Biochemist: The target is a RelE/ParE family toxin from a Pseudomonadota type II toxin-antitoxin system. The site mixes hydrophobic side chains with charges of both signs, across helices and strands. How does a nanobody cover the greasy parts without stranding a charge?

The target sequence is: MTDANPYKLRIPDELASFIRKLHPRIKKHVRYAFETILEDPYSGKALKDELEGLRTFRIKRYRVIYRINKKCSELEIVALGPRKNIYEDTFRIISK

The starting nanobody is: EVQLVESGGGLVQAGGSLRLSCVASGIDVKYDKMAWYRQPPGNERDWVATIFVPWEEYADSVKGRFTVSRDNAKNTLYLQMNSLEPEDTATYYCWDRADQIWGQGTLVTVSS

Predicted structure:
């Protein structure tokens, strides 16, 4: 049995502020996503190509894009948004 | 040393207010899932409130009276307790999920 510490959630302050302003129904789904990936970091789907190294967790029309930092036991939330825009938005974030 | 230290407990009359603090040292608790629990005399430890990112949850017995909050700059979790009742008498503990640690507790006594 592994004795590894639970993962910590790391979120950019701007993203945390964005989440606070979401419609309550969507905010509830985001919470479910965060709790799920904290319990099982590999529950999201691994992304490929220019987004390799990131994972996506689906919550209806929304996606949570995150990176697992295994060494630090941290889950870095990279982006959150509607499926329609999220992968393009994520690419812009990581291409700086 | 990693630890959580609660403070702000004391004796207060029913209807009064107290603000508890939980200072984290040796760790960064920004955005961590953290909670307040309480242990009434002679009873088990009961959940009171949880904070997780912007989400706050409360036990039914404290809804509308207690508010959990966090000041990330001070690495401190708070519990504002209003309209206190004798049934709120307990030792209050804070807990951090990621580091799986508890504080030592701070005693709150509510007299009628």
């Amino acid at each position: 049995m592994t004795d590894a510490n639970p993962y910590k959630l790391r979120i950019p302050d701007e993203l945390a502020s964005f989440i606070r302003k979401l419609h309550p129904r969507i905010k509830k789904h985001v919470r479910y996503a965060f709790e799920t990936i904290l319990e099982d970091p590999y529950s999201g789907k691994a992304l490929k190509d220019e987004l390799e190294g990131l994972r996506t967790f689906r919550i209806k029309r929304y996606r949570v894009i995150y990176r697992i930092n295994k060494k630090c036991s941290e889950l870095e939330i990279v982006a959150l948004g509607p499926r329609k825009n999220i992968y393009e938005d994520t690419f812009r974030i990581i291409s700086k | 040393e990693v630890q959580l230290v609660e403070s702000g407990g004391g004796l207060v009359q029913a209807g009064g207010s107290l603000r508890l603090s939980c200072v984290a040292s040796g760790i960064d608790v920004k955005y961590d899932k953290m909670a307040w629990y309480r242990q009434p005399p002679g009873n088990e430890r009961d959940w009171v409130a949880t904070i997780f990112v912007p989400w706050e949850e409360y036990a039914d017995s404290v809804k509308g009276r207690f508010t959990v909050s966090r000041d990330n700059a001070k690495n401190t979790l708070y519990l504002q307790m209003n309209s206190l009742e004798p049934e709120d008498t307990a030792t209050y503990y804070c807990w951090d999920r990621a580091d799986q640690i508890w504080g030592q507790g701070t005693l709150v006594t509510v007299s009628s």

Structural biologist: In the starting model, CDR2 lies mainly against the helices, while CDR1 and CDR3 meet the stretch from target Pro6 to Ala16. All structures and binding effects here are computed, not measured. Numbering runs sequentially along each chain, without an antibody scheme.

Biochemist: The first mutant combines Asp28Glu, Asp32His and Pro54Ile. Binder Asp28 makes a backbone hydrogen bond to target Lys8, Asp32 salt-bridges that lysine, and Pro54 touches target Ile19 and Arg20. How does it rank against the start?

Structural biologist: Above it in predicted binding, so it becomes the working design, on which subsequent substitutions are made. Ile54 also reaches target Lys27. His32 rests against target Lys8, Glu28 has no stable partner, and binder Asp99 loses its salt bridge. Extra hydrophobic coverage may help, but no substitution is isolated.

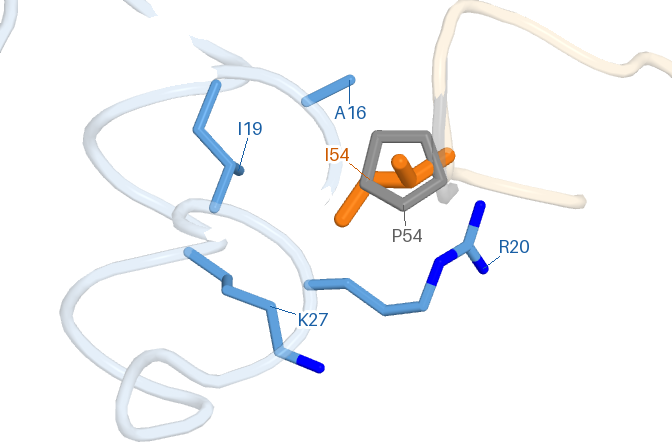
Pro54Ile, with the old side chain gray, the new one orange, and target Ala16, Ile19, Arg20 and Lys27 blue. Throughout, dashed lines are the polar contacts of just the one model drawn; a bond that most other predictions lack is treated as absent in the text.

Biochemist: Binder Phe52 contacts target Leu9, Phe34, Glu35 and Leu38; Val53 touches target Ile11; Trp55 meets target Ile19, Lys27, Val30, Arg31 and Phe34. Do Phe52Trp, Val53Met and Trp55Arg together sacrifice binding strength?

Structural biologist: Yes, predicted strength falls sharply, and no reliable pose emerges. Added bulk and charge may both suit this largely hydrophobic surface poorly.

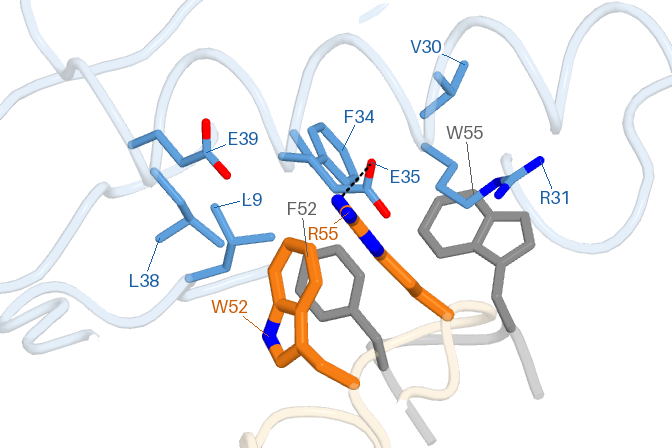
Phe52Trp and Trp55Arg near target Leu9, Val30, Arg31, Phe34 and Leu38.

Biochemist: Take Tyr31Arg, Phe52Tyr and Ala98Arg. Phe52 sits as before, Tyr31 touches target Ile11 and Ala16 and hydrogen-bonds to Asp13, and binder Ala98 meets target Lys8. Is affinity gained or lost?

Structural biologist: Much is predicted to be lost, leaving the placement uncertain. Arginines near target Lys8 and Arg10, or a buried hydroxyl at 52, could be responsible.

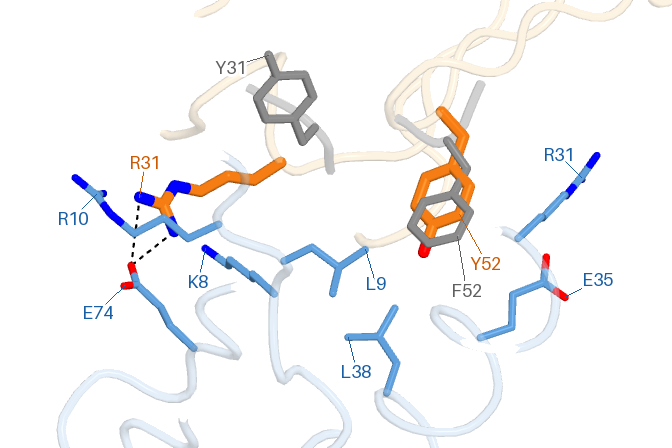
Phe52Tyr and Tyr31Arg with target Lys8, Leu9, Arg10, Glu35 and Leu38.

Biochemist: Binder Lys30 salt-bridges target Asp13. Is Lys30Phe likely to make the nanobody stickier?

Structural biologist: No, it is expected to be far less sticky. The ring only grazes target Leu9 and Arg10, and binder Arg97 loses its hydrogen bond to target Tyr7. Phenylalanine apparently gives up a charge pair for little packing.

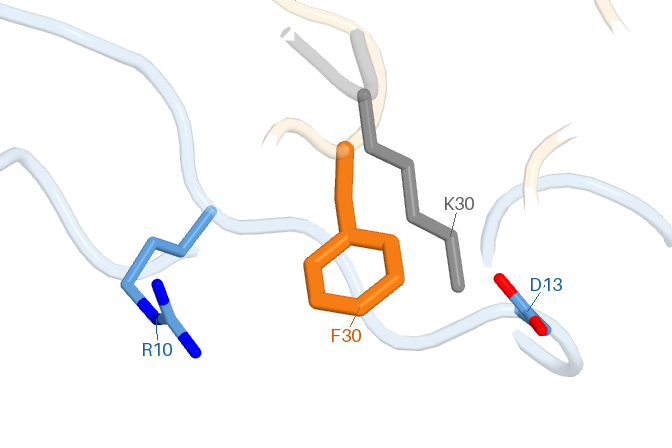
Lys30Phe beside target Arg10 and Asp13.

Biochemist: Binder Ile54 lies against target Ile19, Arg20 and Lys27. What is your verdict on Ile54Arg?

Structural biologist: Strongly unfavourable for predicted binding, with no dependable pose. The target's arginine and lysine probably offer their hydrocarbon stems for packing while repelling another positive charge.

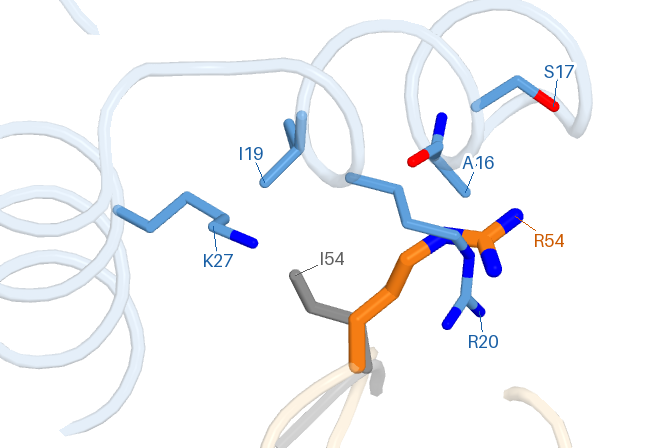
Ile54Arg laid onto the earlier design's pose, near target Ile19, Arg20 and Lys27.

Biochemist: Binder Arg97 hydrogen-bonds to the target's Tyr7 backbone and salt-bridges its Glu39; Tyr31 and Ala98 sit as described. What happens with Tyr31Thr, Arg97His and Ala98Ser?

Structural biologist: Computed binding decreases. Thr31 touches target Leu9 and Arg10, pairing backbones with the leucine, and Ser98 still meets target Lys8. His97 finds no lasting partner, which may contribute to the loss.

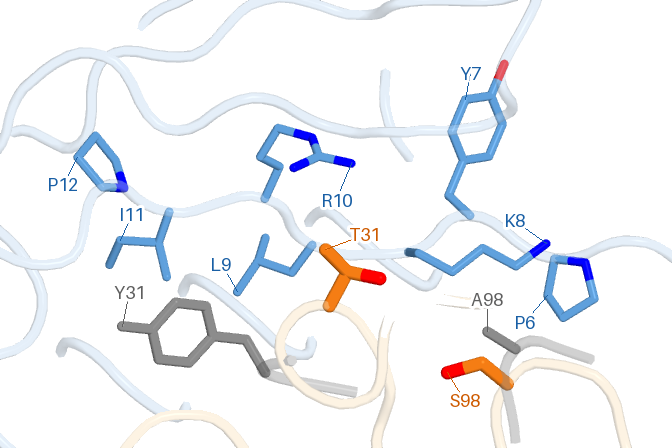
Tyr31Thr and Ala98Ser along target Pro6 through Pro12.

Biochemist: How does Arg97Ser alone rank, replacing that partner of target Tyr7 and Glu39?

Structural biologist: Below the working design in predicted binding. Serine holds no steady contact, presumably because it lacks both the reach and the charge.

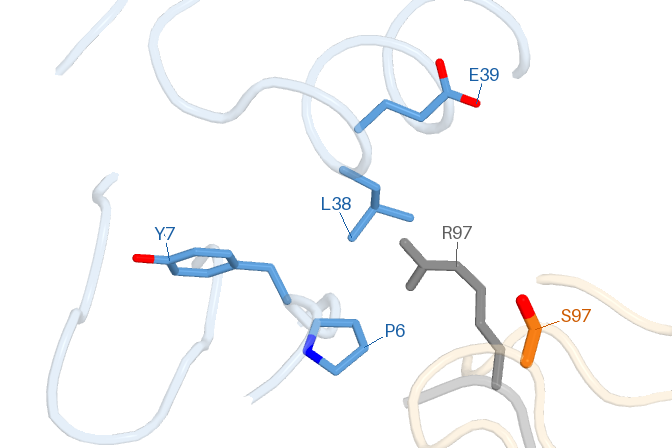
Arg97Ser with target Pro6, Tyr7, Leu38 and Glu39.

Biochemist: Does replacing the same arginine with something large, Arg97Trp, sacrifice strength?

Structural biologist: Yes, modelled strength drops. Tryptophan merely brushes target Pro6, suggesting that bulk cannot replace arginine's polar interactions.

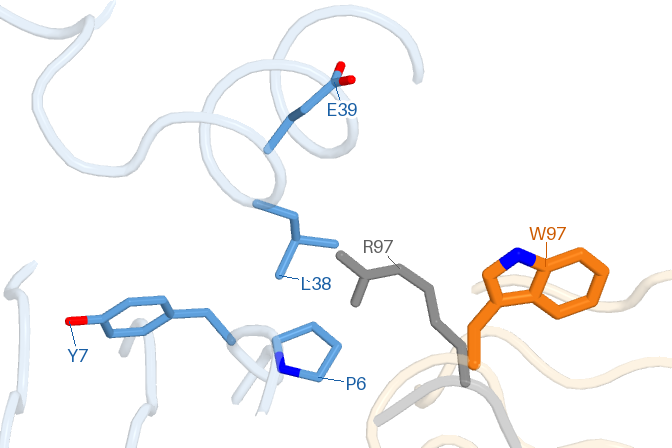
Arg97Trp with target Pro6, Tyr7, Leu38 and Glu39.

Biochemist: Val53Tyr, Arg97Leu and Ala98Gln change residues touching target Ile11, Tyr7, Glu39 and Lys8. Does this mutant gain or lose affinity?

Structural biologist: It loses predicted affinity, and the nanobody shifts. Tyr53 hydrogen-bonds to the target's Leu9 backbone, but Leu97 and Gln98 are disengaged, and binder Lys30 and Tyr31 release target Asp13. The new bond seemingly cannot repay those losses.

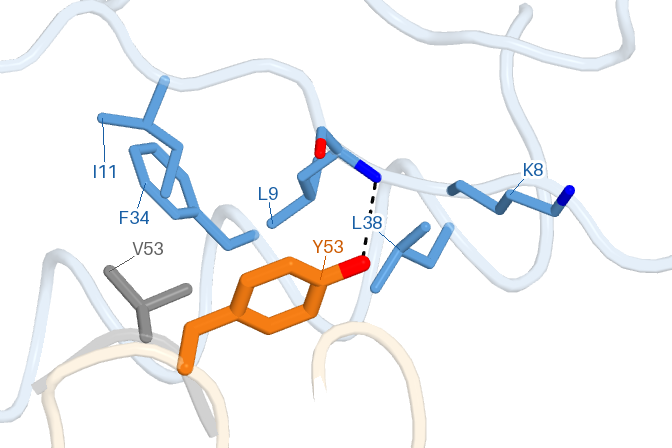
Val53Tyr among target Leu9, Ile11, Phe34 and Leu38.

Biochemist: Binder Ile54 and Trp55 share target Ile19 and Lys27, while Ala98 touches target Lys8. Would Ile54Val, Trp55Tyr and Ala98Phe make it stickier?

Structural biologist: No, it is predicted to be much less sticky, with no convincing placement. The smaller CDR2 side chains might underfill the helical surface, though Phe98 could also interfere.

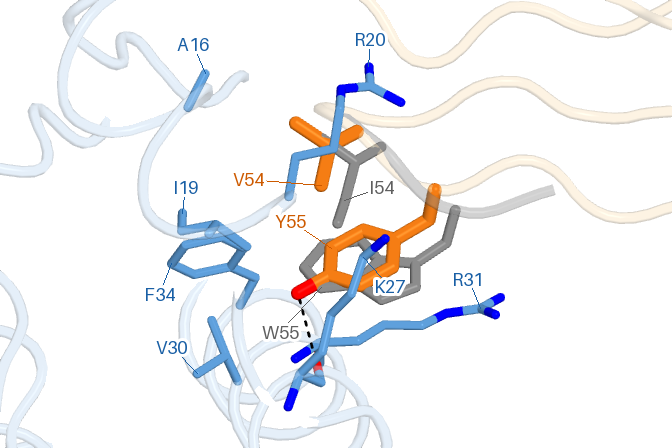
Trp55Tyr and Ile54Val near target Ile19, Lys27, Val30 and Phe34.

Biochemist: Back to the lysine paired with target Asp13. What verdict does Lys30Glu get?

Structural biologist: Very unfavourable; computed binding plunges and the pose is unresolved. Attraction probably becomes repulsion. Together with Lys30Phe, this suggests that positive charge matters here.

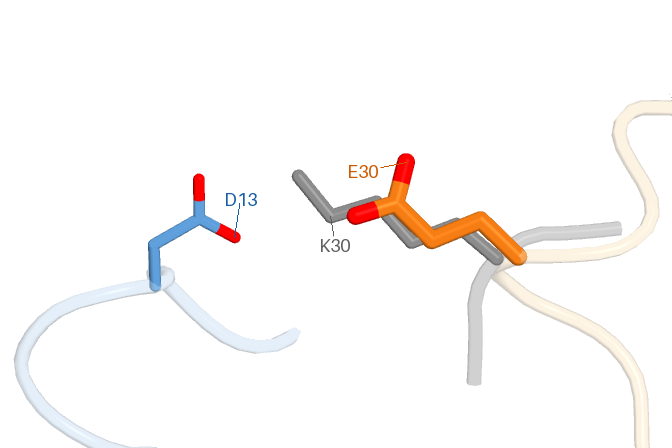
Lys30Glu beside target Asp13.

Biochemist: Suppose we introduce Tyr31Arg, Arg97Leu and Asp99Tyr. Tyr31 bonds to target Asp13, Arg97 to target Tyr7 and Glu39, and Asp99 just skims target Lys8. What happens?

Structural biologist: Predicted binding decreases greatly, without a trustworthy pose. Tyr31Arg and the removal of Arg97 both appear in earlier weakened mutants, but their shares here cannot be separated.

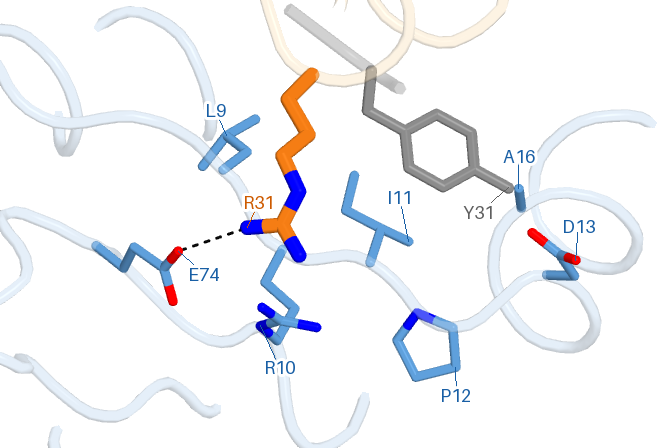
Tyr31Arg near target Arg10, Ile11, Asp13 and Ala16.

Biochemist: Binder Phe52 sits among target Leu9, Phe34, Glu35 and Leu38. Where does Phe52Val rank?

Structural biologist: Far below the working design in predicted binding. No clear pose results; valine is probably too short to fill the ring's space.

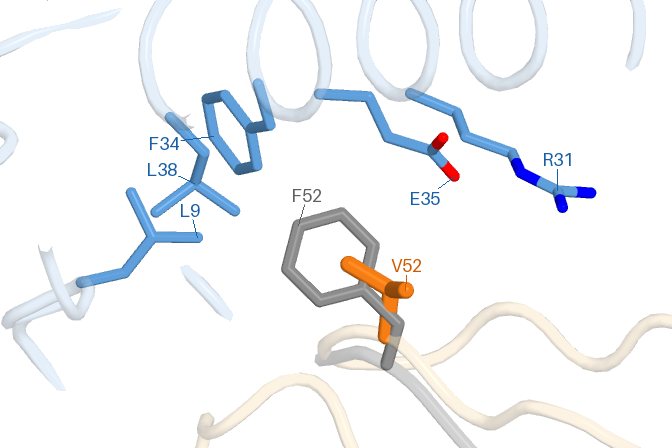
Phe52Val among target Leu9, Phe34, Glu35 and Leu38.

Biochemist: His32Leu, Ile54Asp and Arg97Ile alter partners of target Lys8, Ile19 and Glu39, respectively. Is strength sacrificed?

Structural biologist: Yes, heavily in the prediction, and the complex has no settled arrangement. A carboxylate against target Ile19 and the missing arginine are both plausible costs.

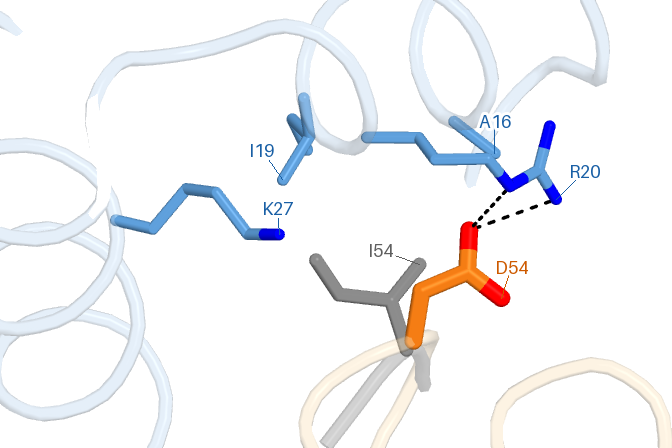
Ile54Asp with target Ala16, Ile19, Arg20 and Lys27.

Biochemist: Binder Tyr31 contacts target Ile11, Asp13 and Ala16. Tell me whether Tyr31Met gains or loses affinity.

Structural biologist: Neither; predicted affinity is about unchanged, so the working design stays. Met31 lies against target Lys8, Leu9, Arg10 and Glu74, pairing backbones with Leu9. That may offset losses elsewhere, including binder Lys30's salt bridge.

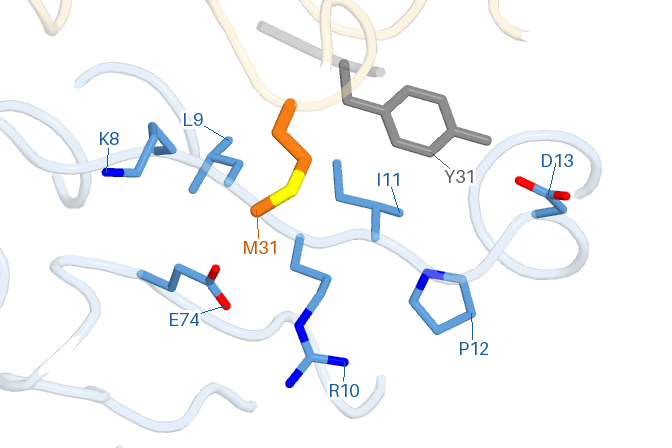
Tyr31Met with target Lys8 through Asp13, and Glu74.

Biochemist: Binder Asp99 hardly reaches target Lys8. Is Asp99Asn likely to be stickier?

Structural biologist: Yes, it is predicted to be, and it joins the working design. Asn99 has no persistent contact itself. Binder Glu28 gains a salt bridge to target Arg10, and binder Tyr31 leaves target Ile11, Asp13 and Ala16 to touch Lys8 and pair backbones with Leu9. The benefit may be indirect; the contacts don't explain why CDR1 rearranges.

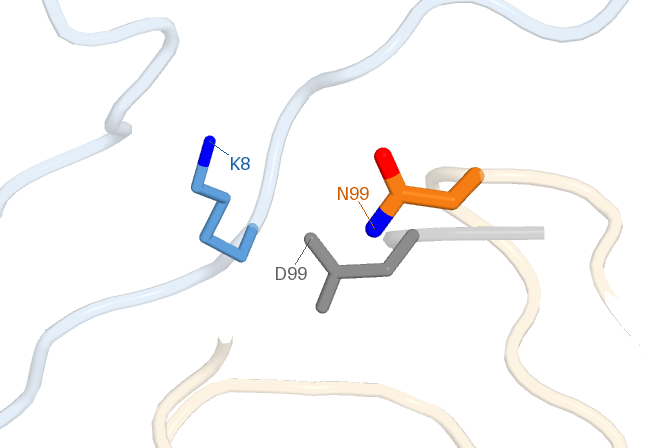
Asp99Asn near target Lys8.

Biochemist: Binder Tyr31 now lies along target Lys8, Leu9 and Arg10, hydrogen-bonding to the latter two. Your verdict on Tyr31Ile?

Structural biologist: Favourable; modelled binding goes up, and Ile31 is carried forward. It loses the hydrogen bond to target Arg10 but keeps the packing and backbone pairing, and adds target Glu74. A beta-branched hydrophobic residue plausibly suits the extended backbone needed beside a strand.

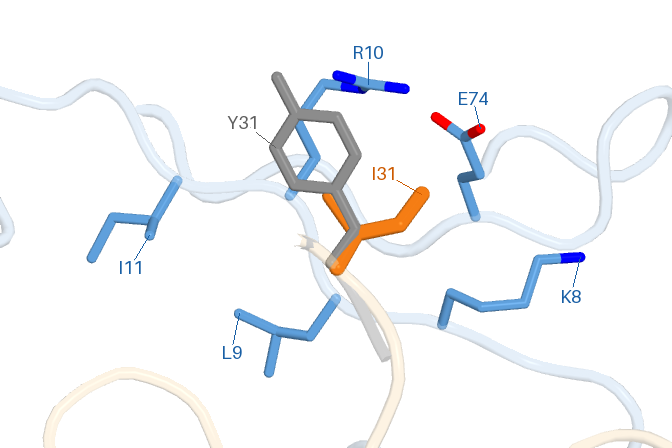
Tyr31Ile against target Lys8, Leu9, Arg10 and Glu74.

Biochemist: With Ile31 on that strand, binder Val53 touches target Phe34, and Arg97 engages target Asn5, Tyr7, Leu38 and Glu39. How do Ile31Tyr, Val53Ala and Arg97Lys rank together?

Structural biologist: Far below the working design in computed binding. Tyr31 retains the backbone pairing but packs only against target Arg10, and Ala53 scarcely reaches target Ile11. Lys97 keeps target Leu38 and Glu39 but loses the hydrogen bonds to the Asn5 and Tyr7 backbone. These losses probably add up.

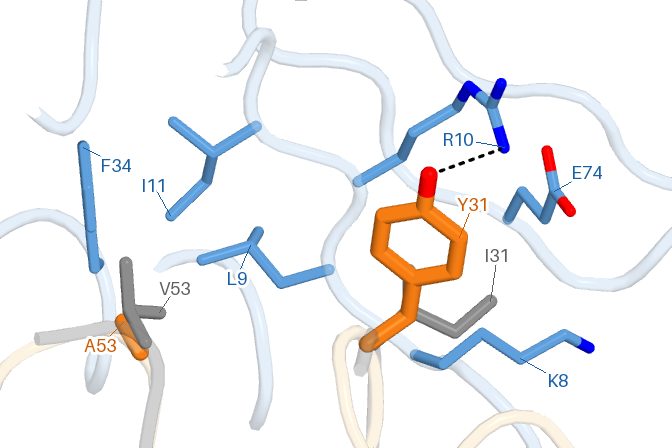
Ile31Tyr and Val53Ala with target Leu9, Arg10, Ile11 and Phe34.

Biochemist: Binder Ile31 covers target Lys8, Leu9, Arg10 and Glu74. What happens with Ile31Asp?

Structural biologist: Predicted binding decreases. Asp31 keeps the backbone pairing but packs against only target Lys8 and Arg10, and binder Glu28 and Lys30 lose their salt bridges. Less hydrophobic surface and a negative charge near target Glu74 are likely reasons.

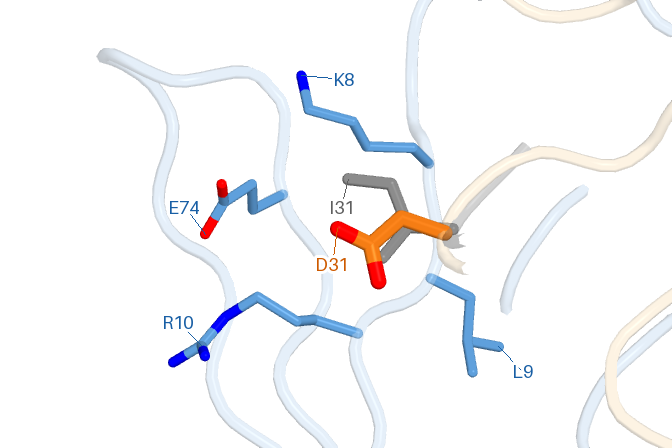
Ile31Asp against target Lys8, Leu9, Arg10 and Glu74.

Biochemist: Which design comes out best overall?

Structural biologist: The one carrying Asp28Glu, Tyr31Ile, Asp32His, Pro54Ile and Asp99Asn. Its predicted binding is far better than the start's, and its interface is modelled with confidence.

Its sequence is: EVQLVESGGGLVQAGGSLRLSCVASGIEVKIHKMAWYRQPPGNERDWVATIFVIWEEYADSVKGRFTVSRDNAKNTLYLQMNSLEPEDTATYYCWDRANQIWGQGTLVTVSS

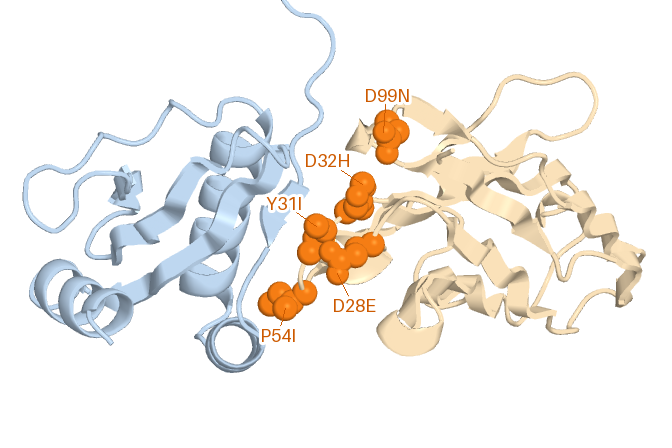
The final complex, with the target pale blue, the binder pale orange, and side chains that differ from the start as orange spheres.

Biochemist: So what does this target want from a binder?

Structural biologist: The predictions favour a hydrophobic CDR2 against the helices: Phe52 on target Leu9, Phe34 and Leu38, Ile54 along target Ile19, Arg20 and Lys27, and Trp55 by target Val30 and Phe34. Shrinking 52 to valine or putting arginine at 54 is strongly disfavoured. The case for keeping binder Val53 and Trp55 is less direct, since neither changes alone.

Beside the target's strand, they favour isoleucine at binder 31, pairing backbones with target Leu9. That bond alone seems insufficient, because tyrosine and aspartate also make it and fare worse.

Around this core, they favour matched charges: Lys30 facing target Asp13, and Arg97 reaching both target Glu39 and the nearby backbone. Binder Glu28, Lys33 and Glu57 also pair with target Arg10, Glu35 and Arg31, respectively, though their individual worth is untested. At binder 99, neutral asparagine is preferred to aspartate even without a steady contact. The predictions argue against reversing the charge at 30, or trading Lys30 or Arg97 for mere hydrophobic bulk.